# Swapping side chains on a nanobody against a bacterial nucleotidyltransferase domain protein

The target was a bacterial polymerase beta nucleotidyltransferase domain-containing protein.

Target sequence: MDHMIVQCLREAVPDLLAVYRFGSFGTDAERLESDLDIAFLAEASPSHVKRWRLAQEMATMFGREVDLIDLAQATTVFRMQVIAHGRRIWCADEVRVETYADYVFSSYARLNEERRWILQDIRERGNIYGG

Starting nanobody, numbered sequentially along the chain: EVQLVESGGGLVKPGGSLRLSCAASGFTFSDSFMFWFRQAPGKEREFVSAISGDGITYYADSVKGRFTISRDNAKNSLYLQMNSLRAEDTAVYYCVTTILVGGFYDLYWGQGTLVTVSS

Computed backbone of the complex, before any changes:
Amino acid sequence: MDHMIVQCLREAVPDLLAVYRFGSFGTDAERLESDLDIAFLAEASPSHVKRWRLAQEMATMFGREVDLIDLAQATTVFRMQVIAHGRRIWCADEVRVETYADYVFSSYARLNEERRWILQDIRERGNIYGG
Amino acid sequence: EVQLVESGGGLVKPGGSLRLSCAASGFTFSDSFMFWFRQAPGKEREFVSAISGDGITYYADSVKGRFTISRDNAKNSLYLQMNSLRAEDTAVYYCVTTILVGGFYDLYWGQGTLVTVSS
């Protein structure tokens, strides 16, 4: 199945860099009715219409709903979720994909540090007590 | 309870080597995404390296070719082999994981181990 997913994306998305599977698909918890959750990275993002059409074509092919996510348009939190907790099923260029992942990891750490400072500041000024 | 305990830090001369270890417990280590971050005095925390549960590795440009991340799932241990050390590698090094808690991926940080590279 993964090689068919990759083939569909490579044909439809020129400049494809990486493909990920995420969610419960491909795990022991997977059910026959589970959505097929796919994320991709590309040099140039396809239009929203093209991405939607591709997801519908893949849903027909695989007999299940397809959620097809463009990582270039996702939040840093979601990008981190896919890279850290998904499965990379294909990569065109290890160096470029690694550079992208490094940026995501650094950005995510900054977001978490900012959150930590905000929470610490609230505790120092207010009545909020952490357990 | 997630616990990450780093060790192996110390004082080393430029060009020297150190091997950091991280003992992990309280979660399924073999599935986990593991990081090394570092923080030099007066600076922000900086990504150093990462390794996925299935062994895909990542390196910051500043350490690529000099540092090697690895894991031993049987020992629930993460490692960082640091070679060709430079003064700018001086920092507290943190073992970090990300775990899904209540629909959110939180970062869990160890206490850190100090690496000093004396020029």

All structures and binding outcomes here were computed predictions, and none was measured.

## CDR2 and its neighbours

With the binder's Tyr58 swapped to Gly, predicted association was strongly disfavored relative to the starting design. This CDR2 ring had rested against the target's Glu98, Ala101 and Phe105, and without it no reliable binding pose emerged. Glycine has no side chain, so it probably left that patch uncovered.

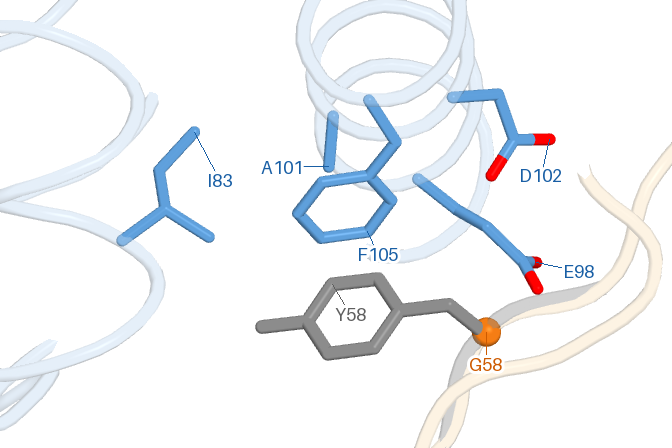
Tyr58 to Gly, overlaid on the earlier pose, with the old side chain gray, the new residue orange and target residues including Glu98, Ala101 and Phe105 blue. Here and below, any dashes link polar atoms that lie close in one sampled model; only those that persist from model to model count as bonds in the text.

Modelling Ile56 to Ser in CDR2 with Ile99 to Leu in CDR3 gave severely impaired binding. Ile56 had leaned on the target's Arg88, while Ile99 had no lasting contact. The variant could not be placed with confidence. Lost nonpolar contact with Arg88 was a possible cause, but neither swap was tested alone.

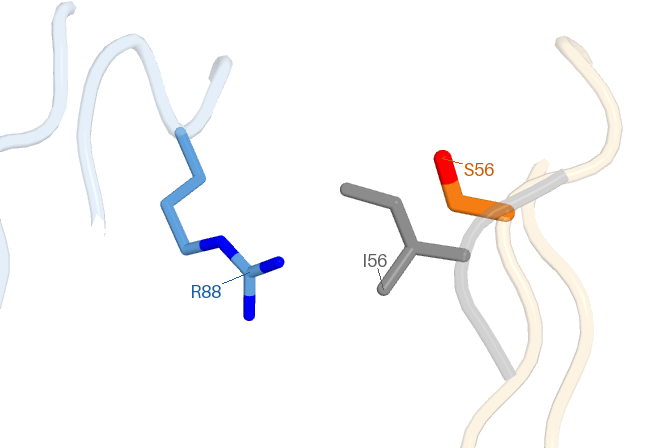
Ile56 to Ser beside the target's Arg88.

## Along the target helix carrying Phe105 and Tyr108

The next step concerned Leu107 to His in CDR3, and predicted binding worsened sharply. Leucine had nestled against the target's Tyr108, Ala109 and Asn112. Histidine yielded no trustworthy pose, suggesting that a flat, polar ring suited this spot poorly.

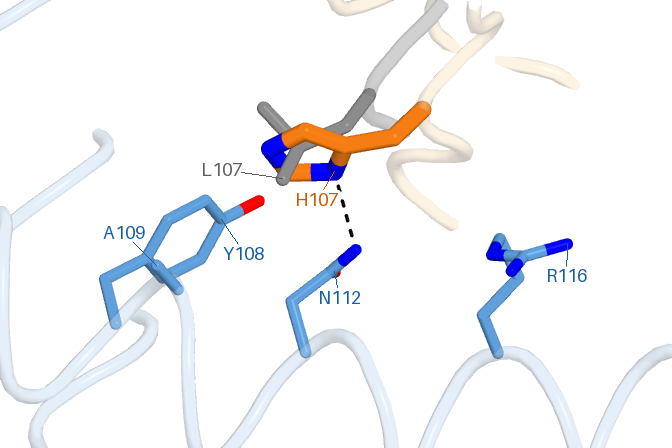
Leu107 to His near the target's Tyr108, Ala109 and Asn112.

As for Phe35 to Tyr, Thr57 to Lys and Leu107 to Tyr, the binder was expected to hold on far more loosely. Phe35 in CDR1 had touched the target's Met80 and Phe105, whereas Thr57 only grazed its Glu98. The pose became uncertain. Either tyrosine could have crowded a nonpolar contact, though the three effects could not be separated.

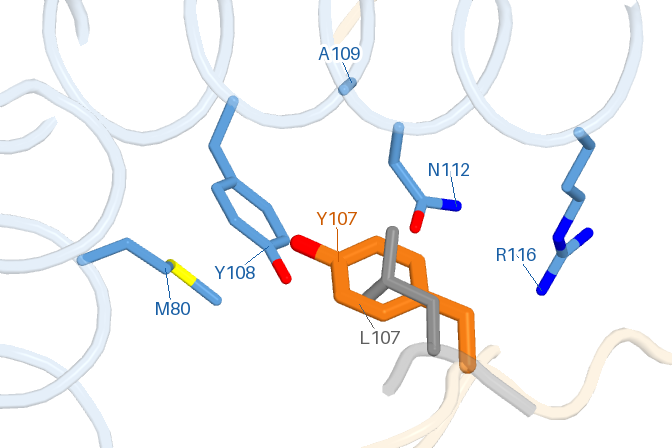
Leu107 to Tyr with the target's Met80, Tyr108, Ala109 and Asn112.

The computed effect of Phe33 to Leu with Tyr58 to Asn was strongly negative for binding. Phe33 in CDR1 had covered the target's Ala84 and Phe105, and no convincing complex remained. Removing two rings from around that target phenylalanine probably cost too much packing. The starting sequence was still the working design.

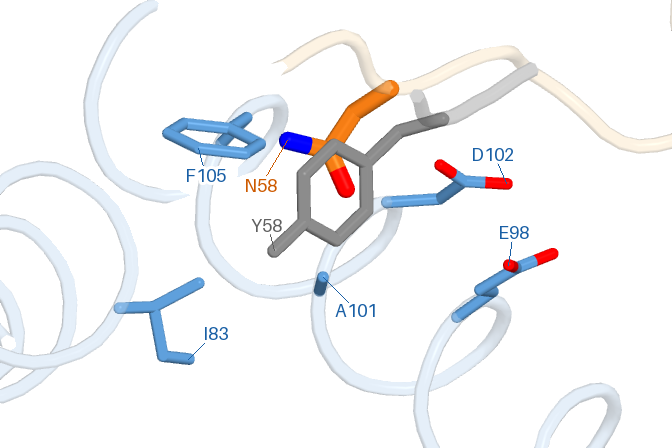
Tyr58 to Asn facing the target's Glu98, Ala101 and Phe105.

## CDR3 around the target's Gln81 and His85

For the binder carrying Thr98 to Tyr, predicted association was favored over the working design. Threonine had only brushed the target's Met80 and His85. Tyrosine lay against both, reached Gln81, Ala84 and Tyr108, and made a backbone hydrogen bond with His85.

The wider coverage apparently outweighed a lost backbone hydrogen bond between the binder's Tyr105 and the target's Tyr108. A close approach of like charges, binder Asp61 and target Asp102, also disappeared. The swap was kept.

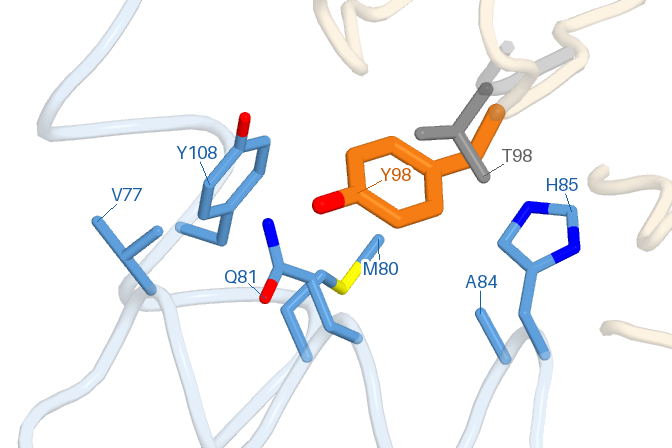
Thr98 to Tyr among the target's Met80, Gln81, Ala84, His85 and Tyr108.

The prediction for Tyr105 to Leu in CDR3 was greatly impaired binding. The ring had lain against the target's Gln81 and His85, and leucine produced no dependable pose. In this setting it may have been unable to replace that broad contact, so tyrosine stayed.

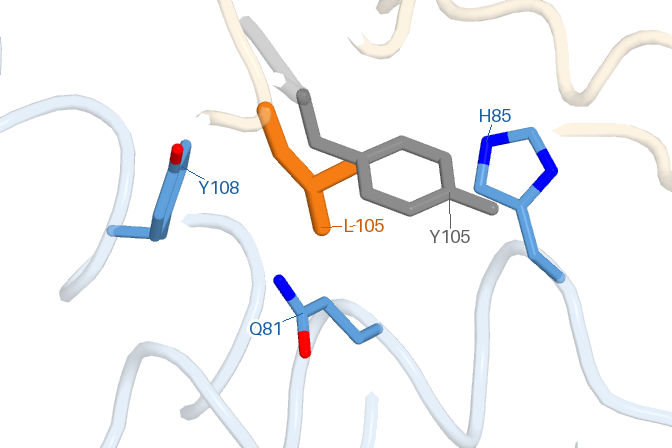
Tyr105 to Leu, overlaid on the earlier pose, near the target's Gln81, His85 and Tyr108.

Next came Phe33 to Ile, Tyr98 back to Thr and Tyr105 to Asn, and modelled binding improved. Ile33 kept contact with the target's Ala84 and Phe105, while Thr98 gave up most of the tyrosine's reach. Asn105 hydrogen-bonded to the target's His85 and met its Tyr108 through both packing and a backbone hydrogen bond. The binder's Leu100 also settled onto His85.

A compact polar residue may have let CDR3 seat better, although no single swap could be credited. All three entered the working design.

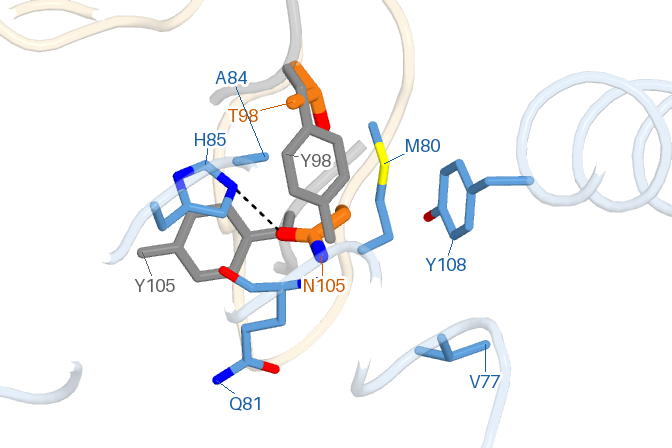
Tyr98 to Thr and Tyr105 to Asn with the target's Met80, Gln81, His85 and Tyr108.

With Phe104 to Gln, the binder was predicted to hold the target about as tightly as before. The CDR3 ring had rested on the target's Arg115, and glutamine found no regular partner, so that contact seemed to contribute little. The swap was not kept.

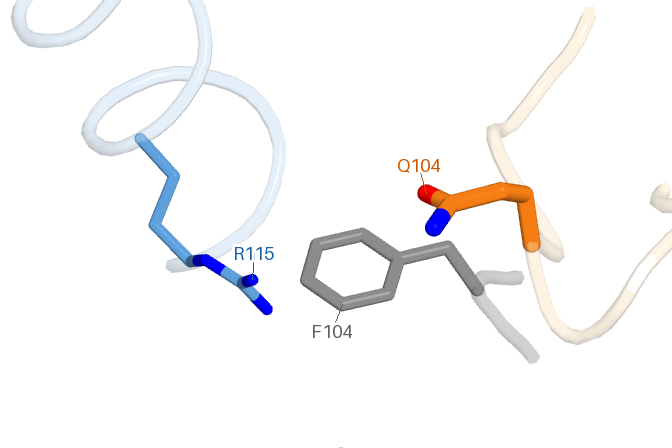
Phe104 to Gln beside the target's Arg115.

Against the working design, Ile33 to Phe, Ile99 to Leu and Asn105 to Tyr were computed to be negative for binding. Phe33 added contact with the target's Ile83, and Leu99 made no consistent contact. Tyr105 lay on the target's Gln81 and His85 and kept the backbone bond to Tyr108. However, His85 lost both its hydrogen bond to the binder's position 105 and its contact with Leu100, which may explain the decline.

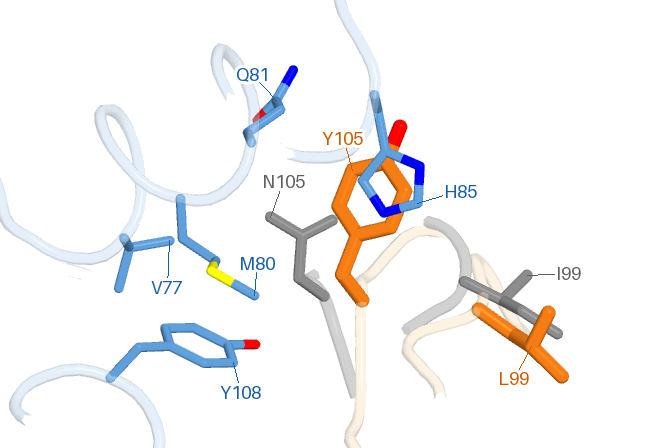
Asn105 to Tyr and Ile99 to Leu with the target's Gln81, His85 and Tyr108.

## CDR2 and CDR1, from the target's Arg88 to Met80

With Ile56 to Met and Thr57 to Glu, predicted association was heavily disfavored. Methionine still lay against the target's Arg88, and position 57 still skimmed its Glu98, so the contacts did not explain the drop. Repulsion between the two glutamates was one possibility.

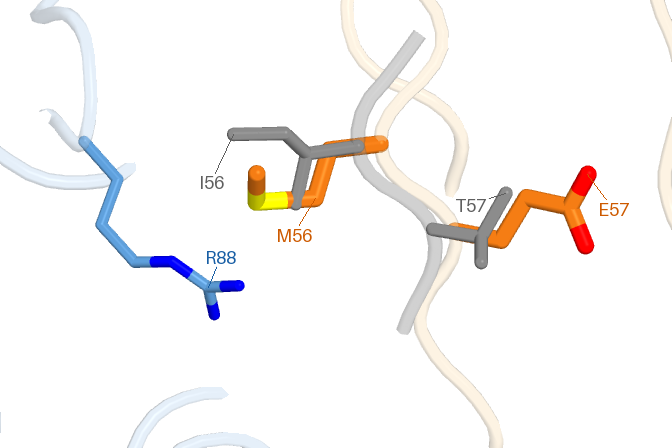
Ile56 to Met and Thr57 to Glu with the target's Arg88.

Modelling Ile33 to Phe with Phe35 to Ile gave improved binding. Phe33 reached the target's Ile83 as well as Ala84 and Phe105, while Ile35 withdrew from Phe105 and only grazed Met80. Elsewhere, the binder's Tyr58 gained a hydrogen bond to target Tyr20, and its Lys64 packed against target Glu98.

Less bulk at position 35 may have let the neighbouring rings settle, but that swap was not tested alone against the working design. Both were carried forward.

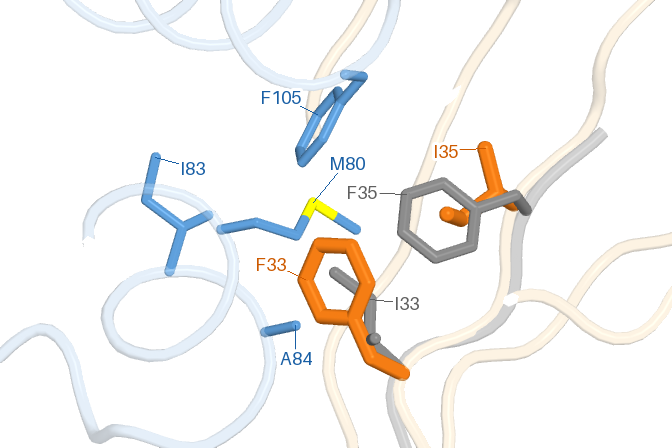
Ile33 to Phe and Phe35 to Ile facing the target's Met80, Ile83, Ala84 and Phe105.

## CDR3 between the target's His85 and Arg115

The following step combined Phe33 to Leu, Phe104 to Trp and Asn105 to Phe, and predicted binding worsened greatly. Trp104 gained contact with the target's Arg115, and the new phenylalanine spread over its Gln81, His85 and Tyr108, keeping the backbone bond. Yet Leu33 fell short of target Ile83, and Leu100 left target His85. The extra aromatic surface apparently did not make up for those losses.

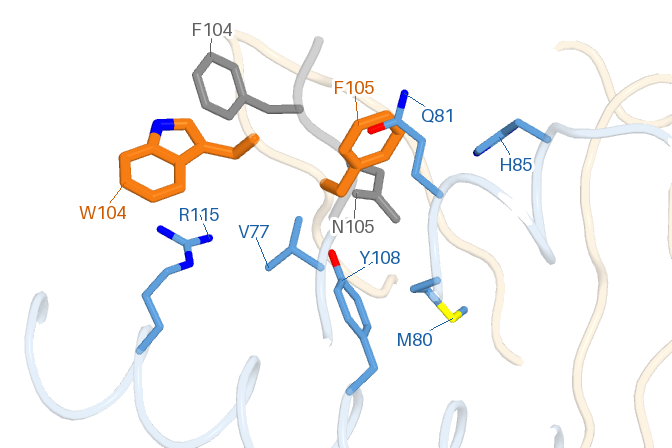
Asn105 to Phe and Phe104 to Trp with the target's Gln81, His85, Tyr108 and Arg115.

As for Val101 to Ser with Asn105 to Leu, the binder was expected to bind much like the working design, which stayed unchanged. Neither residue at 101 engaged the target steadily. Leu105 retained contact with target Gln81 and the backbone bond to Tyr108, and added packing against Met80 and Tyr108. The binder's Thr98 engaged target His85, while its Tyr58 lost the bond to Tyr20, so gains and losses may have cancelled.

Leucine at 105 had fared badly when the binder carried Tyr98 and Phe35, suggesting that its effect depended on its surroundings.

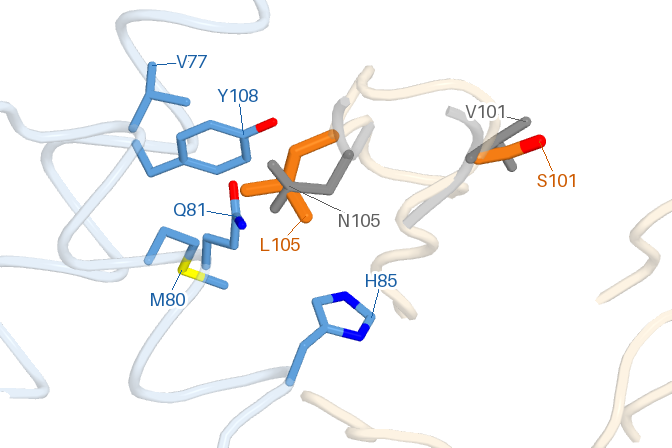
Asn105 to Leu and Val101 to Ser with the target's Met80, Gln81, His85 and Tyr108.

The computed result of Leu100 to Arg with Asp106 to Ser was strongly negative for binding. Leu100 had covered the target's His85, and Asp106 had formed a hydrogen bond with its Asn112 and a salt bridge with its Arg115. No reliable pose remained. Losing the charge pair or putting a charge in place of leucine could each have contributed.

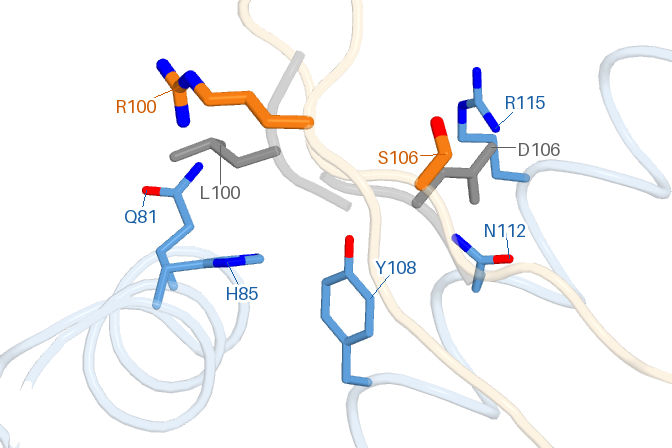
Asp106 to Ser and Leu100 to Arg, overlaid on the earlier pose, with the target's His85, Asn112 and Arg115.

For the binder carrying Ile56 to Glu, Leu100 to Glu and Gly103 to His, predicted association was strongly disfavored. Ile56 and Gly103 had made only glancing contact with the target's Arg88 and Gln81, respectively, and the variant could not be positioned confidently. A charge again replaced the leucine over target His85, though the other glutamate or lost glycine flexibility might also have mattered.

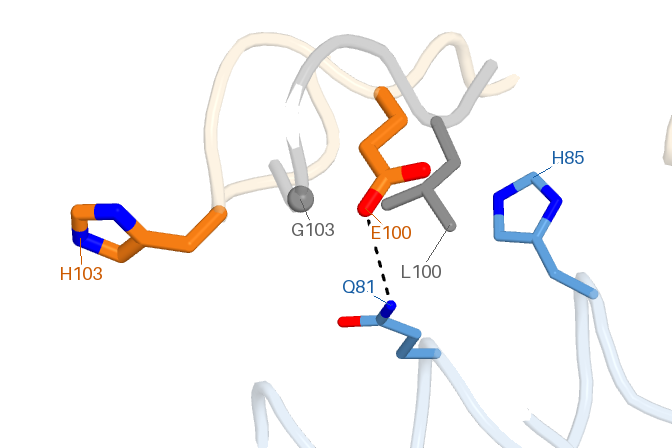
Leu100 to Glu and Gly103 to His near the target's Gln81 and His85.

## The whole interface

The best design came from the step pairing Ile33 to Phe with Phe35 to Ile. It had a confidently modelled interface and was predicted to bind far better than the start, with just two net swaps: Phe35 to Ile and Tyr105 to Asn.

Final sequence: EVQLVESGGGLVKPGGSLRLSCAASGFTFSDSFMIWFRQAPGKEREFVSAISGDGITYYADSVKGRFTISRDNAKNSLYLQMNSLRAEDTAVYYCVTTILVGGFNDLYWGQGTLVTVSS

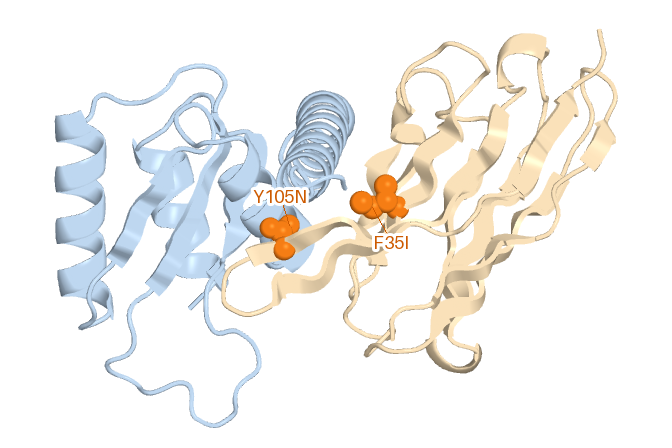
The final complex, with the target pale blue, the binder pale orange and side chains that differ from the start as orange spheres.

The predictions favored a binder that surrounded the target's Phe105 with rings at positions 33, 37, 47 and 58, alongside a smaller nonpolar residue at 35. In CDR3 they favored leucines at 100, over target His85, and at 107, over target Tyr108 and Ala109. Binder position 105 did best as asparagine or, in the right setting, leucine, with a backbone hydrogen bond to Tyr108.

Salt bridges completed the modelled interface, pairing the binder's Glu44, Arg45, Lys64 and Asp106 with the target's Arg110, Glu113, Glu98 and Arg115, respectively, though none was tested alone. The clearest things to avoid were stripping the side chain from binder position 58 and placing histidine at 107. Combined swaps also argued, less directly, against charges at 57 or 100, losing Asp106, and returning a large ring to 105.